The target is a phage-related protein from Enterobacterales, or possibly one domain of it. The binding site lies mainly on its strands and adjoining loops, where aromatic and aliphatic side chains sit among polar ones. The starting binder is a 76-residue helical minibinder that meets this surface through its second and third helices.

Target sequence: MTDNEVYVAIRRQLLKQLAEAGIAIPVVAGFQSTKQGRADNFVMFFPIEEAAHGWQGRNYNIVGRDANHREIQLVEKTLQMQGIGTYQALTANDITATARMIVNSLPFVEALRKQHIGVQRASNLRTPFFINDQGNYEMSPSFDVKITHSRMITPNTAVVNALYSGIYRI

Starting binder sequence: SILDEGLFERQLREFEGMTASRQHRFKRDFALAVWDEYGDKEDAEGERAQAAFSRKYQAFQRVFDAQVERERAALQ

This is the structural model for those sequences.
């Protein structure tokens, strides 16, 4: 799965389950523009960290006397999710807390698992707040969620690219 | 492009001089601008853009978190 396919799958499922929870607002993985740069109400998410679990998963498919050698890299991504704006009587904090409940829920986890995306337990909700230009309190609620997926690579191409890219040595 | 590496040091310096309110707005607008330019790309360009975004946004987030704490500490 490409990274963008992973984000599209997560976005679609979160949008669906937010709407089922009565929060019919957009979910953007940075994918929706606003013309005025003004805050609309939405949930956005984006990757903030990636870790690979090494070259542990080799998968050999043997057909007759030939073999396909593929290496599976298990990838862990950390996504930050933020609720922006208000929706009806719900604050940005209420929207973000609901999104956090959804990503921790069995329906969400199972739907993504069917697409070969693992969803781990989300972090605690963070709610830093500050005084805005109008003298009012404004919140910036967020949480992190770790996801896992797999990449497959053809060893010949990946090894050559890594060696040639100028990876420095001590 | 909003992710031009030549812009990043200036962007970060200007960001550091903002209030938390302006920083919050800047971070949101930065994320939306990246989405406008790269959000539907499924090729190697899209992947490079996301890697650049992740690094830059985390730098902005660290500065924002520190600025929020400074402004809270200044309240009586």
């Amino acid at each position: 799965m490409t990274d963008n396919e992973v984000y599209v799958a997560i976005r679609r499922q979160l949008l669906k389950q937010l709407a089922e929870a009565g929060i019919a607002i957009p979910v953007v993985a940075g994918f929706q523009s606003t013309k005025q740069g003004r805050a609309d109400n939405f949930v956005m998410f984006f990757p903030i960290e990636e870790a690979a679990h090494g070259w542990q998963g080799r998968n050999y498919n043997i057909v007759g006397r030939d073999a396909n050698h593929r290496e599976i890299q298990l990838v862990e991504k950390t996504l930050q999710m933020q609720g922006i704006g208000t929706y009806q009587a719900l604050t940005a904090n209420d929207i973000t807390a609901t999104a956090r409940m959804i990503v921790n829920s069995l329906p969400f986890v199972e739907a993504l698992r069917k697409q070969h995306i693992g969803v781990q337990r989300a972090s605690n909700l963070r709610t830093p707040f500050f005084i805005n230009d109008q003298g009012n309190y404004e919140m910036s609620p967020s949480f992190d969620v770790k996801i896992t997926h797999s990449r497959m690579i053809t060893p010949n191409t990946a090894v050559v690219n890594a060696l040639y890219s100028g990876i420095y040595r001590i | 492009s909003i992710l031009d590496e030549g812009l990043f040091e200036r962007q970060l310096r200007e960001f550091e001089g903002m209030t938390a309110s302006r920083q919050h707005r800047f971070k949101r607008d930065f994320a939306l601008a990246v989405w406008d330019e790269y959000g539907d790309k499924e090729d190697a360009e899209g992947e490079r853009a996301q890697a650049a975004f992740s690094r830059k946004y985390q730098a902005f987030q660290r500065v924002f978190d520190a600025q929020v704490e400074r402004e809270r500490a200044a309240l009586q």

All structures and outcomes here are computed rather than measured, with each mutation judged by how a predictive model rates the interface. Each mutant is compared with the parent, the best design up to that point.

V68A leaves predicted binding unchanged, and the parent is kept. Val68, in helix 3, only grazes the target's Pro128 and Phe129, and alanine still brushes Phe129, so there is probably little packing to lose.

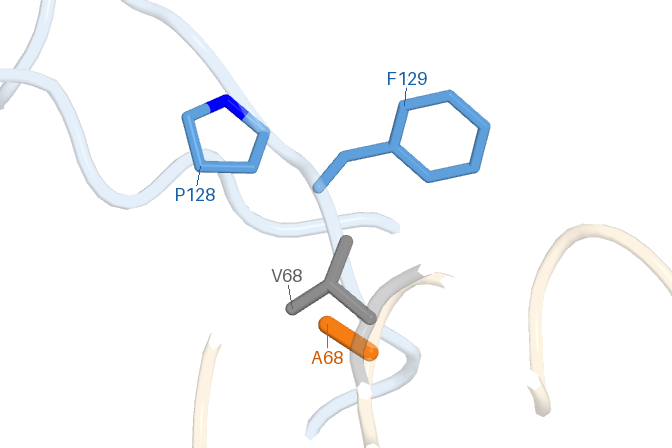
V68A near target Pro128 and Phe129, with the old side chain in gray, the new one in orange and target residues in blue. These views use one predicted model apiece and draw its polar contacts as dashes; a bond that most other predictions lack is treated as absent in the text.

G39S is expected to enhance affinity and becomes the parent. Gly39, in the loop between helices 2 and 3, makes only slight contact with the target's Phe31. Ser39 forms backbone-to-backbone hydrogen bonds with target Gln32 and Ser33, and its hydroxyl bonds to the Ser33 backbone. A small polar residue appears to help fasten the two loops together.

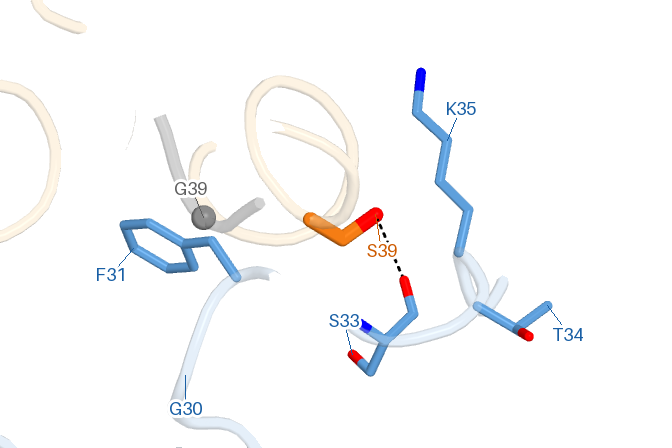
G39S beside target Gly30, Phe31 and Ser33.

A31S sharply reduces predicted affinity and is discarded. Both residues pack against the target's Met44 from helix 2, but the mutant loses the salt bridge between binder Arg25 and target Asp133. A hydroxyl may be unwelcome beside methionine in this pose, although the contacts do not explain so large an effect.

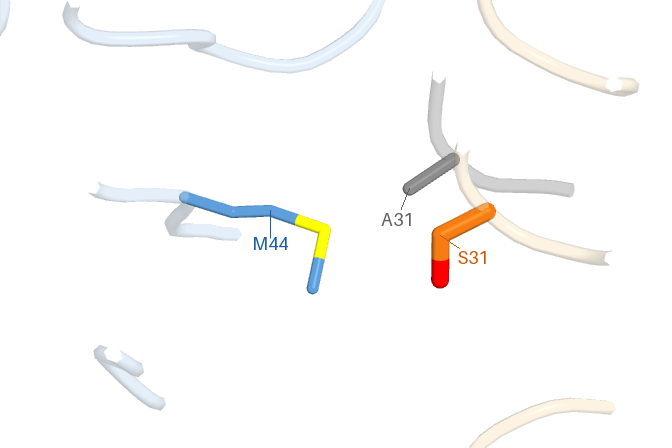
A31S beside target Met44.

E47R+Q58L+L75R is superior by the score and is carried forward, with a shifted pose. Glu47 hydrogen-bonds to the backbone of target Asp3 and Asn4 but lies near the like charge of Asp3, whereas Arg47 has no stable contact. Leu58 keeps the packing on target Ile48 while giving up Phe46, and Arg75 packs on target Ile131 as leucine does. Relief of repulsion and a nonpolar partner for Ile48 are plausible causes, but no mutation is isolated.

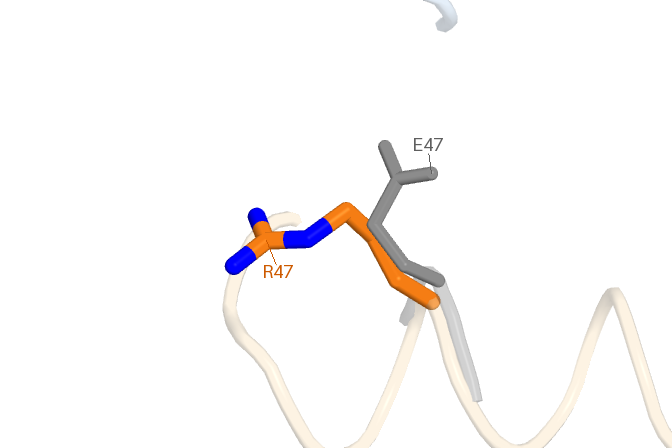
E47R, with the old binder laid onto the new pose and no target residue close enough to draw.

R25K+L32Q+F53I is predicted to be severely damaging and is dropped. Lys25 does not maintain the arginine's salt bridge to target Asp133, and Ile53 loses the phenylalanine's packing on target Phe31 and Phe46. Gln32 exchanges packing on target Arg38 for a hydrogen bond. Either loss could matter, since even chemically similar replacements differ in reach and shape.

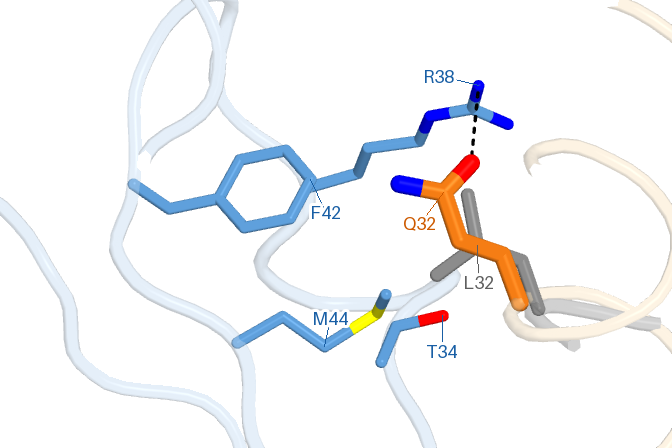
L32Q among target Thr34, Arg38, Phe42 and Met44.

D36Y is predicted to be tolerated, without displacing the parent. Asp36, in helix 2, packs on target Lys35 and forms a salt bridge with Arg38, whereas tyrosine lies against target Gln32, Ser33 and Thr34. Binder Asp29 takes over the salt bridge, which may account for the even result.

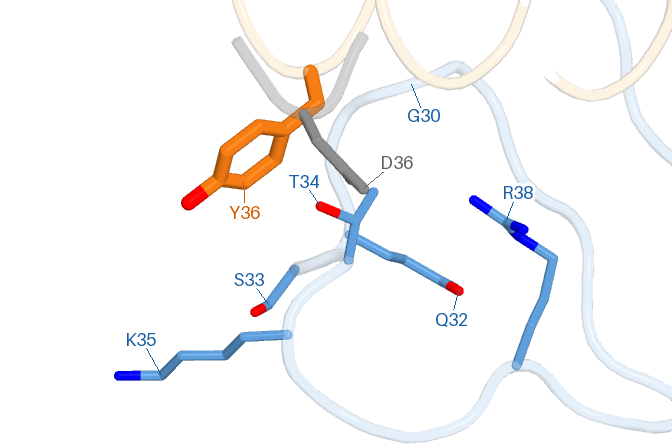
D36Y near target Gln32, Ser33, Thr34, Lys35 and Arg38.

H24F+E42D+A52R is inferior by the score and is not retained. Phe24 preserves the histidine's packing on target Phe130 and Ser140, but its side chain cannot hydrogen-bond to Ser140. In the binder's loop, Asp42 adds hydrogen bonds to target Thr2 and Asn4, and position 52 has no lasting contact as either residue. The missing Ser140 bond is a possible cause, though not an isolated one.

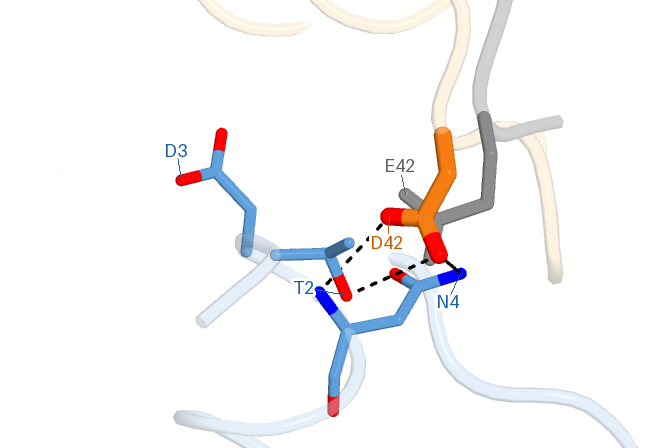
E42D beside target Thr2, Asp3 and Asn4.

With S21R+L58M+Q61I, predicted affinity decreases steeply, and the parent stands. In the parent, Ser21 packs on target Phe130 and Asn132, Leu58 packs on Ile48, and Gln61 hydrogen-bonds to Gln80. The mutant cannot be placed reliably on the target, so its contacts are unknown. Arginine may crowd the serine's space, and the isoleucine side chain cannot make the glutamine's bond.

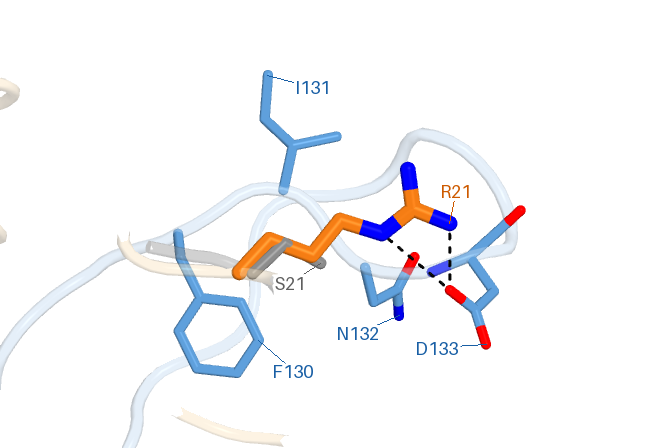
S21R near target Phe130, Ile131, Asn132 and Asp133.

Y38F improves predicted binding and joins the parent. Both rings pack on the target's Phe31 from the end of helix 2, and nearby binder Asp40 gains packing and hydrogen bonds with target Ser33. Removing the hydroxyl may suit the nonpolar contact and let the adjacent loop settle closer.

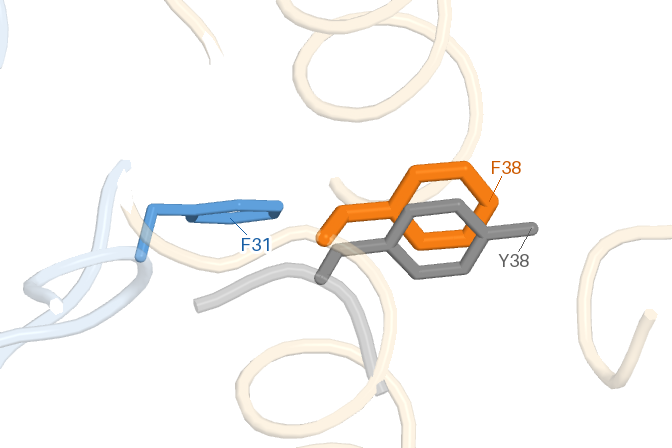
Y38F beside target Phe31.

H24A+A31S+S39G is expected to reduce affinity and is set aside. Ala24 still touches target Phe130 but loses Ser140, while Ser31 picks up target Phe46. Gly39 gives up the serine's packing on target Gln32 and Ser33, and binder Val34 and Phe38 lose contact with target Phe31. Weakening at both ends of helix 2 probably outweighs the gains.

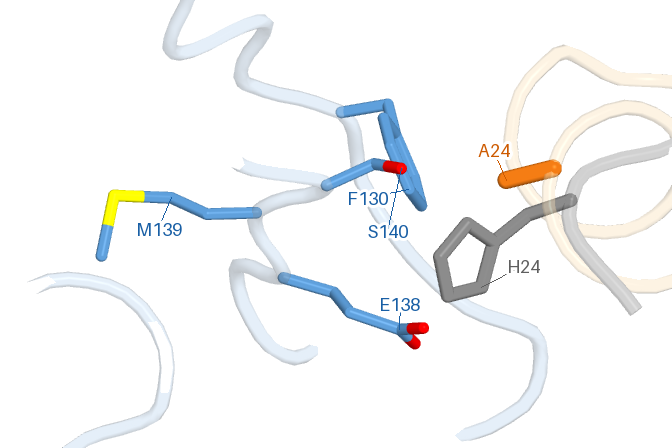
H24A near target Phe130, Glu138, Met139 and Ser140.

H24A alone is far inferior by the score and is rejected. The histidine's packing on target Phe130 and its hydrogen bond to Ser140 give way to a marginal touch on Ser140. Farther off, binder Trp35 loses target Phe31 and Met44, suggesting that His24 helps seat the whole helix. It is unclear why the preceding triple mutant suffers less.

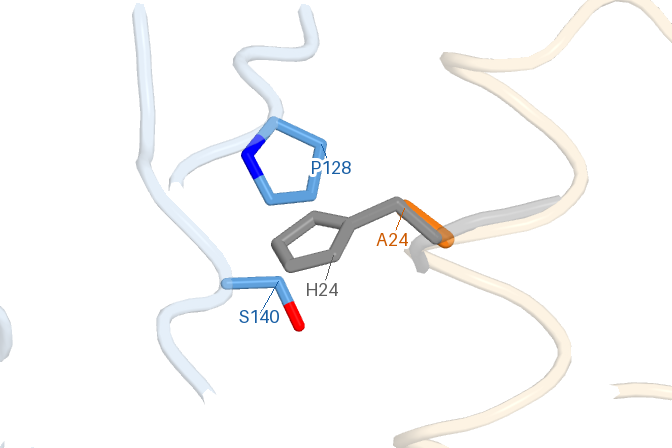
H24A near target Pro128 and Ser140, with the old binder laid onto the new pose.

Predicted binding is reduced for L32K+D40E+E71K, which is not adopted. Asp40 hydrogen-bonds to target Asn4, Ser33 and the Phe31 backbone, but the longer Glu40 holds none of these in the shifted pose. Lys32 packs on target Phe31 instead of Arg38, and Lys71 loses a faint contact with target Phe130. The loop may need aspartate's short reach, although repulsion between Lys32 and target Arg38 could also contribute.

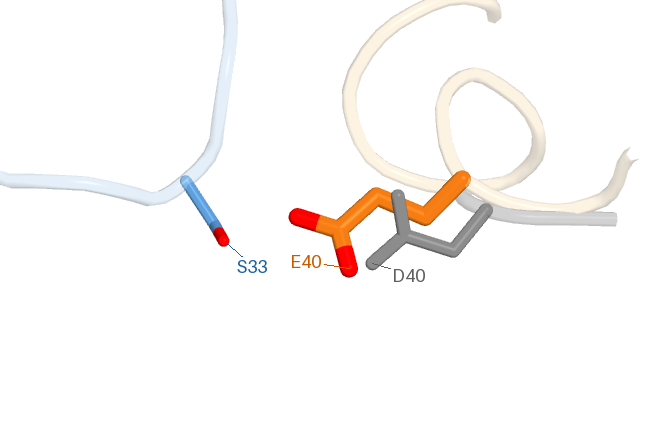
D40E near target Ser33, with the old binder laid onto the new pose.

R28H+F38R+L58Y is expected to reduce affinity greatly, so the parent remains. The pose moves, and His28 trades the arginine's packing on target Ile84 for contacts with Met44 and Gln82. Binder Arg38 loses the phenylalanine's contact with target Phe31, while Tyr58 keeps target Ile48 and adds a hydrogen bond to Glu49. The new polar bonds apparently do not make up for the lost packing.

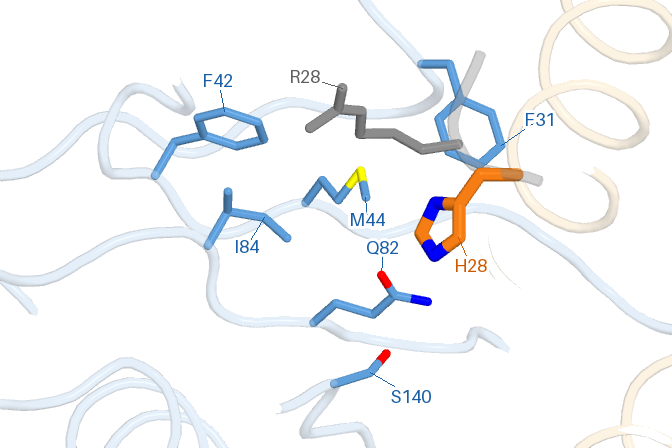
R28H among target Phe42, Met44, Gln82, Ile84 and Ser140.

Q50L+Y57Q+R75G is predicted to be strongly damaging and is discarded. Leu50 loses the glutamine's hydrogen bond to target Tyr7 and its packing on Phe31. Gln57 packs on target Met44 and Phe46 but lacks the tyrosine's bond to Gln82, and Gly75 no longer reaches target Ile131. The pose shifts, perhaps because helix 3 is loosened at three points at once.

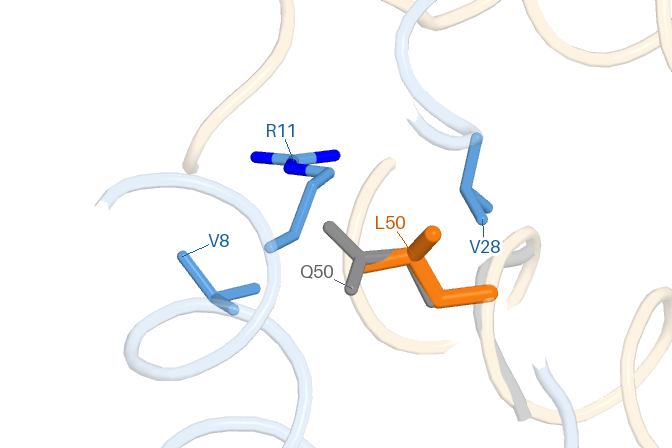
Q50L near target Val8, Arg11 and Val28, with the old binder laid onto the new pose.

A31S, made in the current parent, leaves predicted binding essentially unchanged and is not kept. Neither residue now contacts the target consistently. The same mutation is costly in the earlier parent, where position 31 packs on target Met44, so its effect seems to depend on the pose.

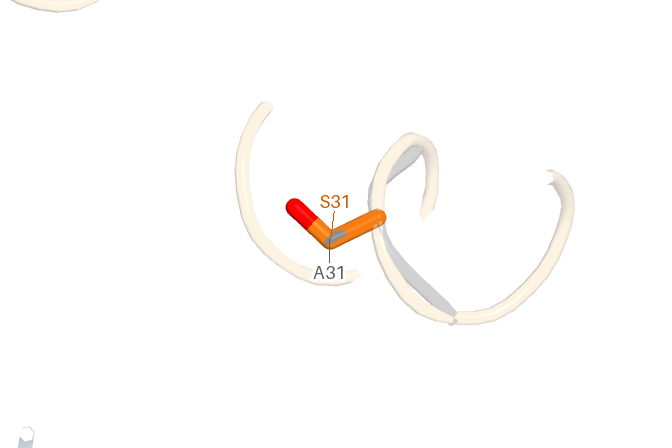
A31S, with no target residue close enough to draw.

The best design overall carries Y38F+G39S+E47R+Q58L+L75R. It is far superior to the starting binder by the score, and its interface is predicted with confidence.

Final binder sequence: SILDEGLFERQLREFEGMTASRQHRFKRDFALAVWDEFSDKEDAEGRRAQAAFSRKYLAFQRVFDAQVERERAARQ

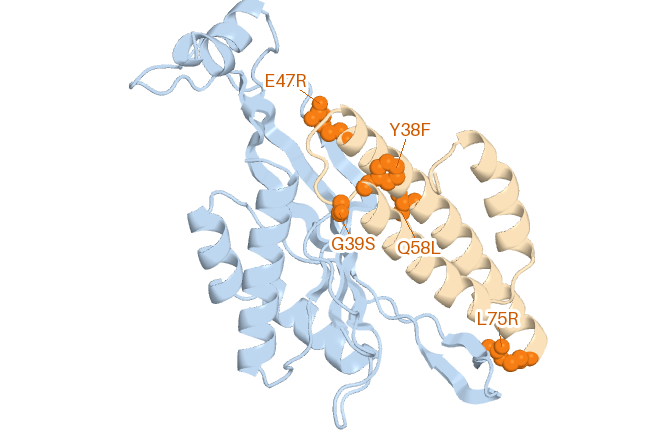
The final complex, with the target in pale blue, the binder in pale orange and side chains that differ from the start as orange spheres.

For this target, the predictions favor aromatic packing around its Phe31 and Phe46, supplied by binder Trp35, Phe38 and Phe53. They also favor short polar residues in the adjoining loop, with binder Ser39 and Asp40 against target Gln32 and Ser33. At target Phe130 and Ser140, they favor His24, which both packs and hydrogen-bonds. Single mutations support the choices at binder positions 24, 38 and 39, while the others rest on modelled contacts or combined mutations.

The preferred design also pairs binder Arg25 with target Asp133, Leu58 with Ile48, and Arg75 with Ile131. Binder Gln50, Tyr57 and Gln61 hydrogen-bond to target Tyr7, Gln82 and Gln80, respectively. Binder positions 36 and 68 tolerate the changes tried, as does position 31 when clear of the target. The predictions argue against truncating His24 and, less directly, against lengthening Asp40, placing a bulky residue at 21 or an acidic one at 47, or replacing the aromatic residues that meet the target's Phe31 and Phe46.